Nanobody design against an Mth938-like domain-containing protein

The target is an Mth938-like domain-containing protein from Alphaproteobacteria.

Target sequence: MIQMNINLSPVTVKEYQFIQTYGDETFRISDIRYEGSVIVFPKKTIQWGVVSPESITIDSLKPIIFGSEKIRILLIGCGQEYKNLEQGIDSELRNHGIFCEWMNTGAACRTFNVLMAEARDAAAALIAI

Starting nanobody, numbered sequentially along the chain: QVQLVESGGGLVQAGGSLRLSCAASGSTSGINQNGWYRQAPGKERELVAAISSNGTLTYYADSVKGRFTISRDNAKNTVYLQMNSLKPEDTAVYYCAATEGRDYKYYWGQGTQVTVSS

Structure prediction before any mutation:
């Protein structure tokens, strides 16, 4: 049997995480499976206690604002479909130098991987789908 | 250029209290966060508490939540950490930090020793 899964592209920075799969309320991130919503940083993943886009608050995003990793870009994966939320989250994040982009969870996963390939200071807060 | 000076550390028995102060001087207009970090021997420096420059948003590590309170006095350019119900595990050098958000530049104090005896 031949394994053809070694990737020698620029995205193989050993310490940076990449999202491999999503769905069925789980994520596979750098060979580790996580159940439920997560916040994915370049070098770690944490559980996120948010299950719907309406439950997203600035309080739930404090790990990004006050975390040890520098984050300039936050991708917010809102679940199955994009939702625009009216909570002032964008302006509060900008006060801390963080630009956020709202999109569905699948798009956020793919965009996070692109940003990791570019070694950008980005995180993804992802509602499980 | 921001200079930070910590004070208020010392030796205290378990269950006691200390108040740390961090006085800031210099060009502070770009600072968007202040924080207290600690480093115990042989461990990495960890964030203990943080406060936004306008005072509206605070953060606490789980290990100190409910026992420690961060606050600021803008008239004195000073950030405080009130530490109550101290435990031997809280023994560390405590550093105050200020963060310039646009450039993610950190300014650090010299550190102040906190020792909690059992």
């Amino acid at each position: 049997m031949i394994q053809m899964n070694i990737n020698l592209s620029p995205v193989t920075v050993k310490e940076y995480q990449f999202i491999q799969t999503y769905g069925d309320e789980t994520f596979r991130i750098s060979d580790i499976r996580y159940e439920g919503s997560v916040i994915v940083f370049p070098k770690k993943t944490i559980q996120w206690g948010v299950v719907s886009p309406e439950s997203i608050t600035i309080d739930s995003l404090k790990p990004i604002i006050f975390g040890s990793e520098k984050i300039r870009i936050l991708l917010i994966g809102c679940g199955q479909e994009y939702k625009n939320l009216e909570q002032g989250i964008d302006s509060e994040l900008r006060n801390h130098g963080i630009f956020c982009e709202w999109m569905n969870t699948g798009a956020a996963c793919r965009t996070f991987n692109v940003l990791m390939a570019e070694a950008r200071d980005a995180a993804a807060a992802l509602i499980a789908i | 250029q921001v200079q930070l000076v910590e004070s208020g550390g010392g030796l205290v028995q378990a269950g006691g209290s200390l108040r740390l102060s961090c006085a800031a001087s210099g060009s502070t207009s770009g600072i968007n966060q202040n924080g207290w970090y600690r480093q115990a021997p042989g461990k990495e420096r960890e964030l203990v508490a943080a406060i936004s420059s306008n005072g509206t948003l605070t953060y606490y590590a789980d290990s100190v939540k409910g026992r420690f309170t961060i606050s600021r006095d803008n008239a004195k350019n000073t950030v405080y950490l009130q530490m109550n119900s101290l435990k031997p595990e809280d023994t560390a050098v405590y550093y105050c930090a200020a963060t310039e958000g646009r450039d993610y530049k950190y300014y650090w104090g010299q550190g102040t020793q906190v020792t909690v005896s059992s």

All structures here are computed models, and the binding outcomes drawn from them are predictions, not measurements.

Variant 1. The binder receives Q33I in CDR1 and D103I in CDR3. Q33 hydrogen-bonds to the target's I65 backbone and H96 and lies against F66 and H96, while D103 only grazes target K70. The calculation disfavors the pair, and the starting design remains the parent sequence. No reliable pose emerges. Isoleucine cannot make glutamine's side-chain hydrogen bonds, a plausible cause, although D103I may contribute.

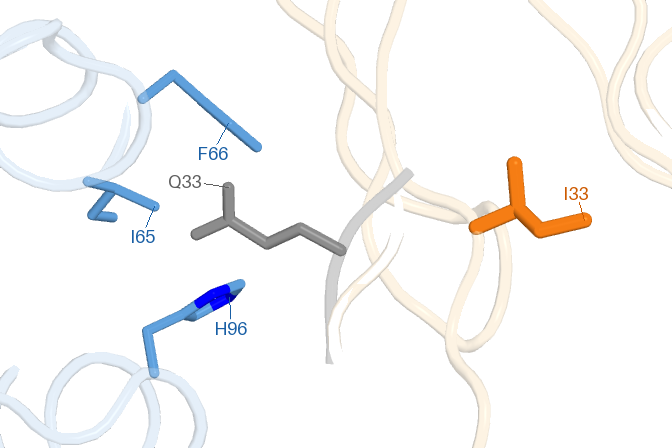
Q33I near target I65, F66 and H96, with the variant laid onto the parent's pose and the old side chain in gray, the new one in orange and target residues in blue. Throughout, dashed lines are the polar contacts of just the one model drawn; the text goes by what most predictions agree on, which may be fewer bonds.

Variant 2. G101S and Y104W both alter CDR3. G101 has marginal contact with target G97. Y104 rests on target K70, I71 and R72, hydrogen-bonding to the I71 and G97 backbones and, through its own backbone, to K70. This variant is superior by the score and becomes the parent sequence. S101 now meets target H96, and W104 covers the same stretch as tyrosine without its hydrogen bonds. Added packing from serine, the larger ring or both may outweigh that loss.

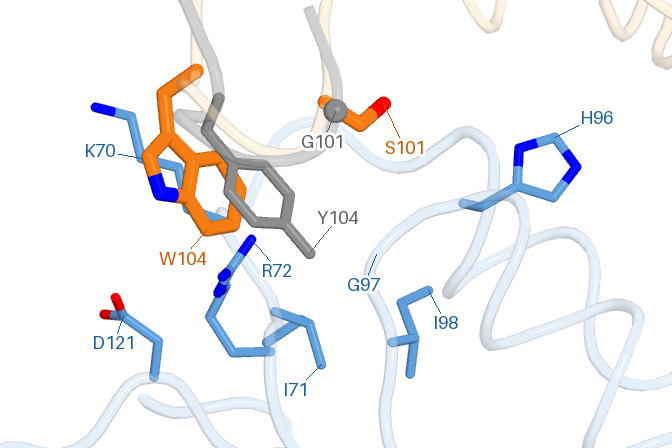
Y104W and G101S among target K70, I71, R72, H96 and G97.

Variant 3. Q33R is paired with I51L in CDR2. Q33 bonds to the target's I65 backbone and H96, whereas I51 merely brushes target F66. The result is inferior by the score, and the model cannot place the binder with confidence. Arginine can donate hydrogen bonds but may be too long for the space glutamine occupies; its effect is not separated from that of I51L.

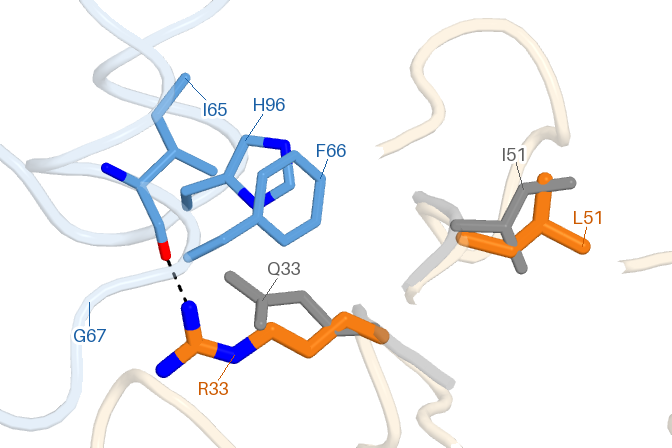
Q33R and I51L beside target I65, F66, G67 and H96.

Variant 4. CDR2 takes N54Q and L57H. In the current parent, N54 just reaches target E92, and L57 sits against target I58, F66 and E92. The calculation strongly disfavors the combination. With no dependable pose, the reason is an inference: a polar imidazole may be a poor replacement for leucine on a largely hydrophobic patch.

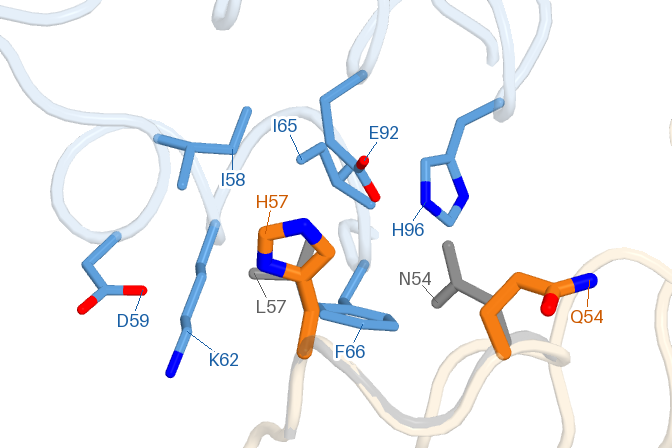
L57H and N54Q overlaid on the parent's pose, near target I58, F66 and E92.

Variant 5. L57G alone removes the binder side chain that contacts target I58, F66 and E92. By the score it is far inferior, and it yields no trustworthy complex. This single mutation shows that the parent depends on L57, probably for its nonpolar packing, though glycine may also loosen CDR2.

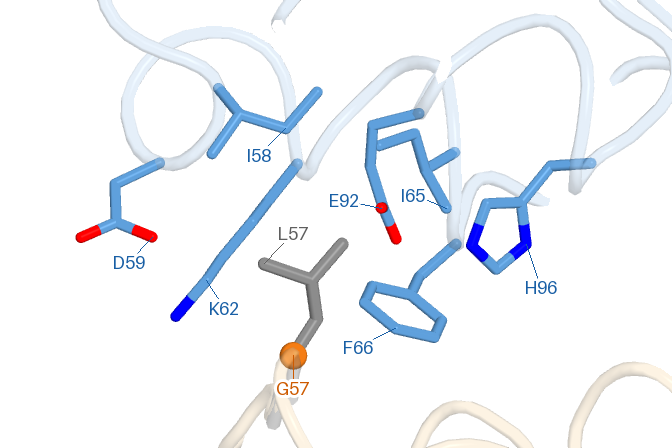
L57G superimposed on the parent's pose, with target I58, F66 and E92.

Variant 6. L57I moves the branch point of the side chain facing target I58, F66 and E92, and R102T replaces a CDR3 residue whose backbone hydrogen-bonds to target R72. The pair is heavily disfavored by the calculation. Its binding geometry is unresolved. Hydrophobicity alone may not suffice at binder position 57, or the beta-branched threonine may disturb the CDR3 backbone.

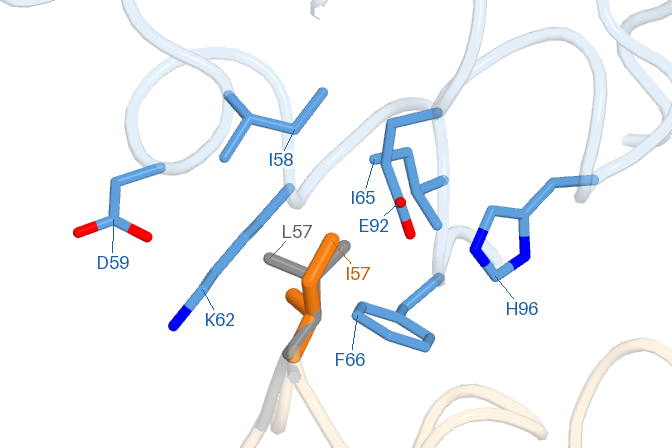
L57I with target I58, K62, I65, F66 and E92.

Variant 7. N54Y enlarges a binder residue at the fringe of target E92, while L57N puts an amide where leucine meets target I58, F66 and E92. The score rates this variant far inferior, and no convincing pose is found. Losing leucine's nonpolar surface would fit the L57G result, although the bulky tyrosine could add a cost.

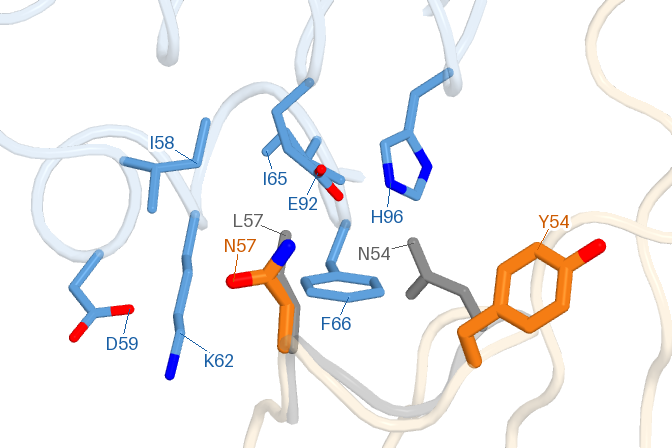
L57N and N54Y placed on the parent's pose, near target I58, F66 and E92.

Variant 8. Q33I is made by itself, replacing the amide that bonds to the target's I65 backbone and H96. The calculation disfavors it by a wide margin, and the binder has no well-defined placement. The mutation is therefore costly without D103I. Although target F66 is close by, this site appears to need a polar tip that can reach the target backbone.

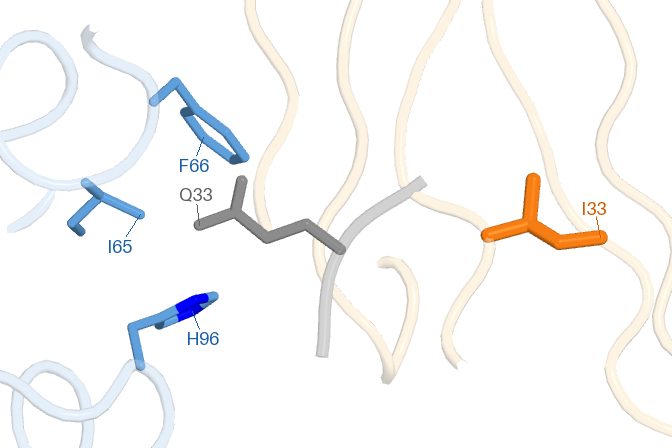
Q33I laid onto the parent's pose beside target I65, F66 and H96.

Variant 9. L57Y and Y59F change CDR2 residues that both lean on target F66, with L57 also touching target I58 and E92. The variant is markedly inferior by the score. The model offers no secure pose to inspect. A rigid tyrosine ring may not fit where leucine does, but loss of the binder's Y59 hydroxyl cannot be excluded as a cause.

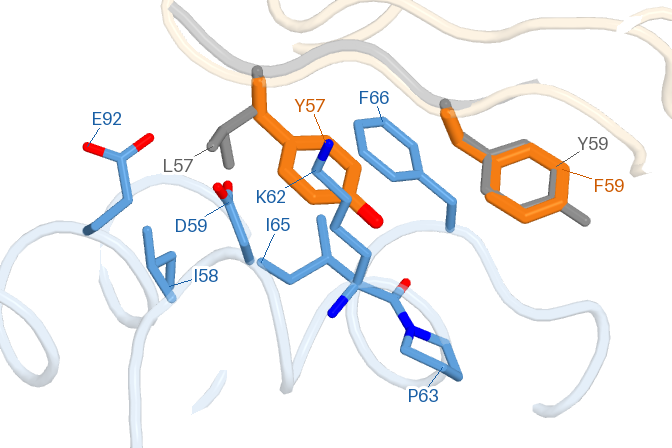
L57Y and Y59F overlaid on the parent's pose, around target I58, K62, F66 and E92.

Variant 10. S101I puts a larger, nonpolar side chain where the binder's serine rests against target H96. The calculation disfavors it. I101 still packs against H96, so the contacts do not explain the decline. A small or polar residue may simply suit this part of CDR3 better.

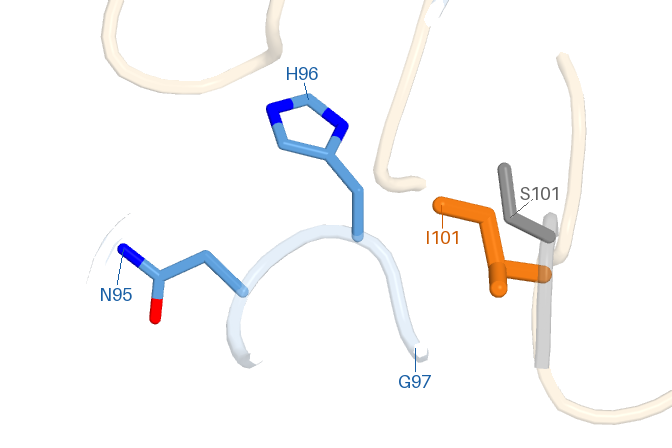
S101I next to target N95, H96 and G97.

Variant 11. Y59F is combined with W104E. Y59 contacts target F66, and W104 lies along target K70, I71 and R72. This pair proves much inferior by the score and gives no reliable complex. Glutamate might seem complementary to lysine and arginine, but any attraction probably fails to replace the broad indole surface. Y59F again prevents a clean attribution.

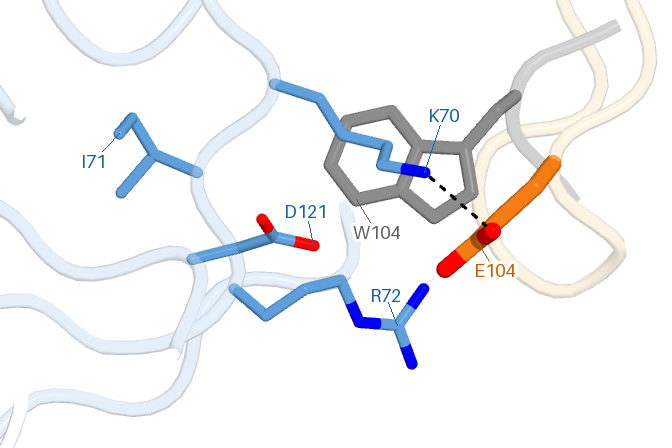
W104E with target K70, I71, R72 and D121.

Variant 12. N32S shortens a CDR1 residue that now only skims target N95 and H96, and R102M removes the charge from the residue whose backbone bonds to target R72. The calculation strongly favors this variant, which becomes the parent sequence. Both new residues keep their predecessors' contacts. Elsewhere, binder N54 gains a hydrogen bond to target E92, and W104 loses its packing against target I71. Removing a positive charge near R72 may ease repulsion, but neither mutation can be credited alone.

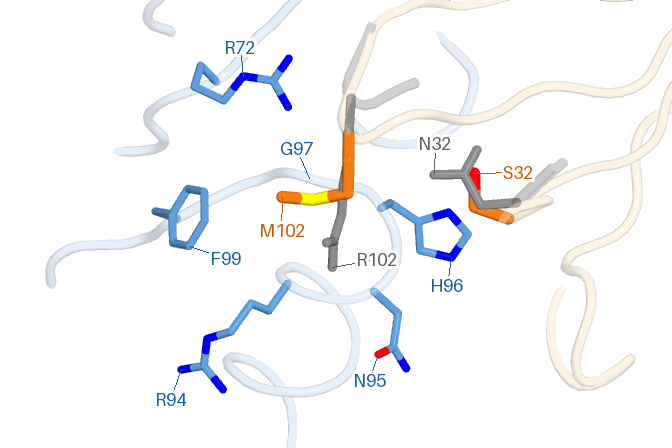
R102M and N32S near target R72, N95, H96 and G97.

Variant 13. Q33I is applied to the new parent, where Q33 still bonds to the target's I65 backbone and H96 and packs against F66 and H96. The outcome is far inferior by the score, with the binder's position left uncertain. The gain from N32S and R102M apparently cannot make up for losing glutamine's hydrogen bonds.

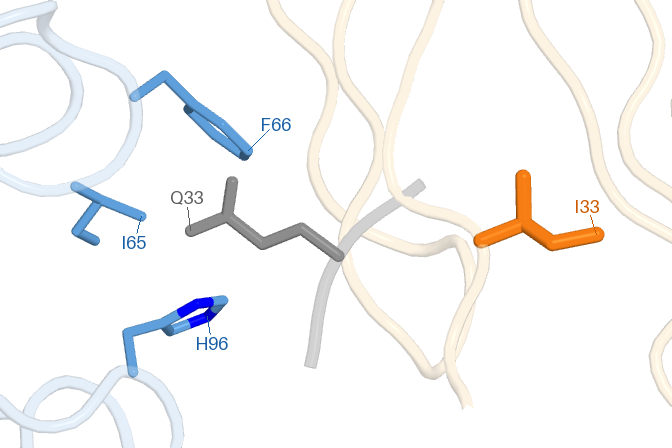
Q33I superimposed on the parent's pose, facing target I65, F66 and H96.

Variant 14. T99R lengthens a CDR3 residue that has no consistent contact with the target. It is favored by the calculation and joins the parent sequence. R99 hydrogen-bonds to the target's I65 backbone, suggesting that arginine's reach supplies another anchor. The interface also rearranges, which may contribute. Binder S32 takes over packing against target H96 from Q33, and S101 loses a backbone hydrogen bond to target R72. W104 leaves R72, meets target E69 and bonds to the H96 backbone.

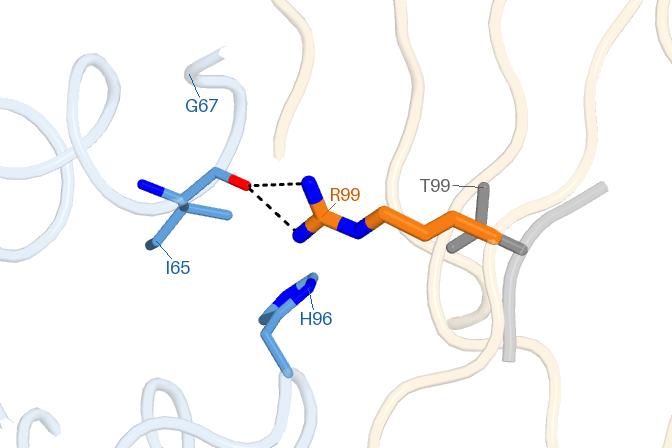
T99R with target I65, G67 and H96.

Variant 15. Q33I now comes with N54S. In this parent, Q33 bonds to the target's I65 backbone and touches F66, while N54 bonds to target E92. The score finds the variant inferior. S54 preserves the E92 hydrogen bond, but I33 makes no lasting target contact. That points to Q33I as the likelier cause, in line with its effect as a single mutation.

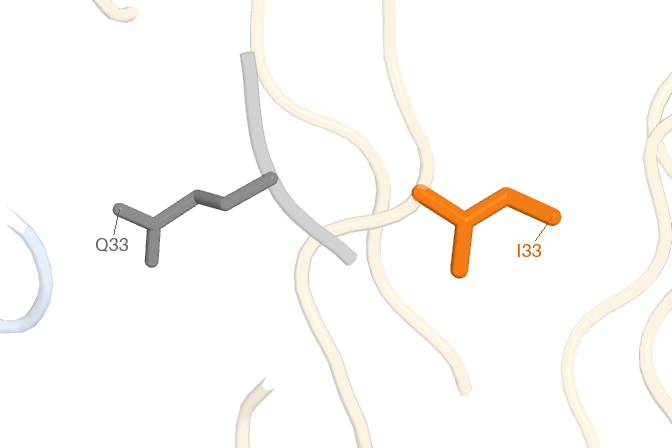
Q33I with the parent binder laid onto the variant's pose, where no target residue is near enough to be drawn.

Variant 16. N54D makes the binder's hydrogen-bond partner for target E92 acidic, and W104Y restores tyrosine where tryptophan contacts target E69, K70 and I98 and bonds to the H96 backbone. The calculation disfavors the pair. D54 places a negative charge beside E92, and Y104 retains only the packing against K70. Charge repulsion and reduced aromatic coverage are both credible costs.

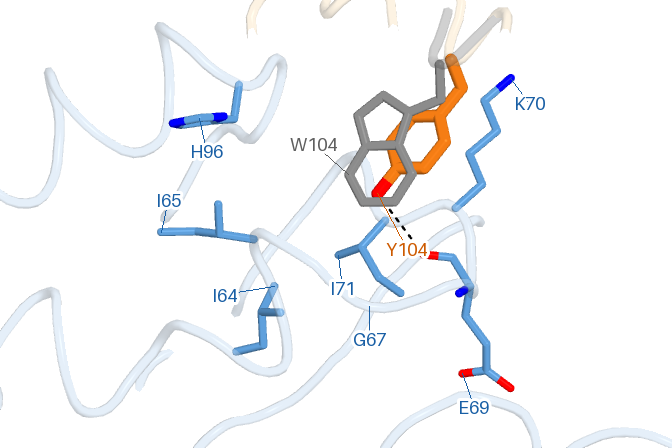
W104Y among target E69, K70, I71 and H96.

Variant 17. L57R and Y59W enlarge binder residues that share target F66, with L57 also against target I58 and E92. The variant is inferior by the score. R57 keeps leucine's packing partners and adds salt bridges to target D59 and E92, while W59 stays on F66, so the contacts do not account for the result. The cost of desolvating the charges or fitting the larger ring may offset the new bridges.

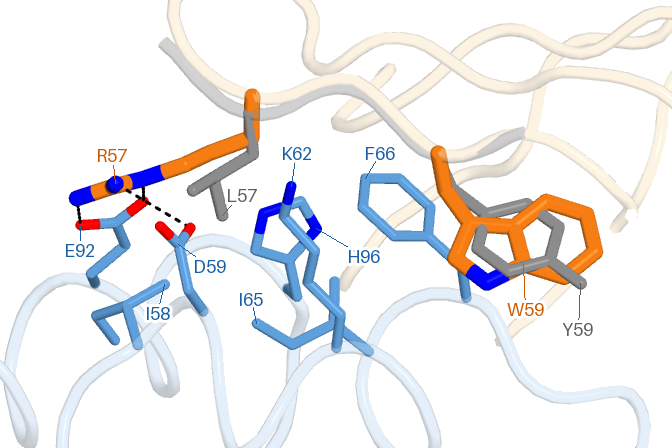
L57R and Y59W with target I58, D59, F66 and E92.

Variant 18. Y59H changes the binder ring resting on target F66, and M102W changes the residue whose backbone bonds to target R72. The score is essentially unchanged, and the parent sequence is kept. H59 still meets F66, and W102 keeps the backbone bond while adding packing against R72. Both positions may tolerate these residues, or their effects may cancel.

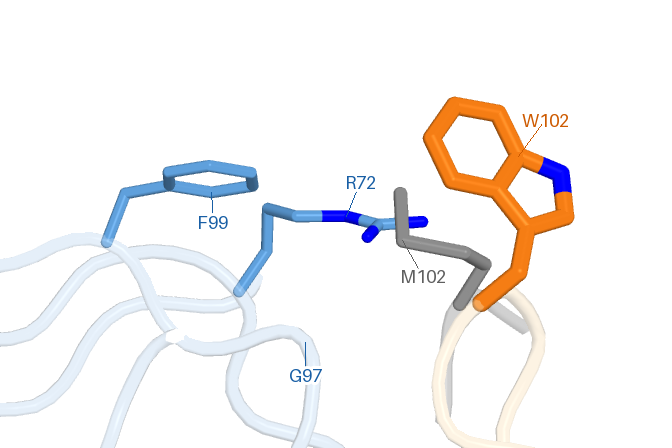
M102W beside target R72, G97 and F99.

The best design overall is variant 14, which carries N32S, T99R, G101S, R102M and Y104W. It is far superior to the starting nanobody by the score, and its interface is predicted with confidence.

Final sequence: QVQLVESGGGLVQAGGSLRLSCAASGSTSGISQNGWYRQAPGKERELVAAISSNGTLTYYADSVKGRFTISRDNAKNTVYLQMNSLKPEDTAVYYCAARESMDWKYYWGQGTQVTVSS

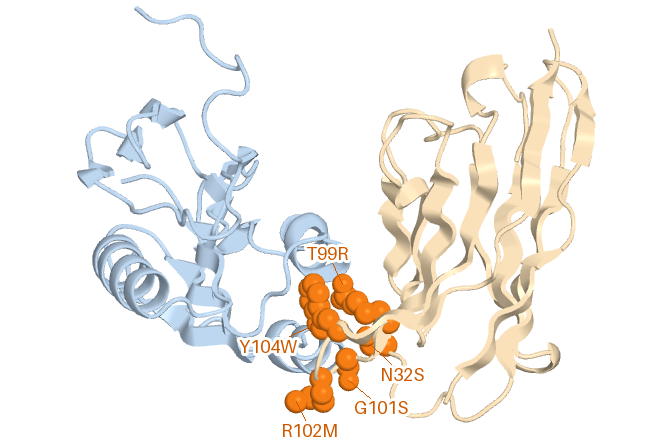
The whole final complex, with the target in pale blue, the binder in pale orange and the side chains that differ from the start as orange spheres.

The predictions favor a binder that surrounds the target's helical residue F66 and hydrogen-bonds to the neighboring I65 backbone. Binder Q33, A50, L57 and Y59 provide the packing, Q33 and R99 bond to I65, and the binder's T58 backbone holds target K62. Single mutations support glutamine over isoleucine at position 33, leucine over glycine at 57 and arginine over threonine at 99. Position 59 appears to suit a ring, with histidine tolerated alongside M102W, and position 54 a neutral hydrogen-bond donor facing target E92.

Around target H96 and the adjoining loops, the favored designs have small serines at binder positions 32 and 101, an uncharged residue at 102 whose backbone reaches target R72, and tryptophan at 104 against target E69, K70 and I98. These preferences rest mostly on paired mutations and are less certain. The predictions argue against replacing Q33 or L57 with any residue tried, even where salt bridges are gained, and against isoleucine at 101. More tentatively, they disfavor an acidic side chain at 54 or 104.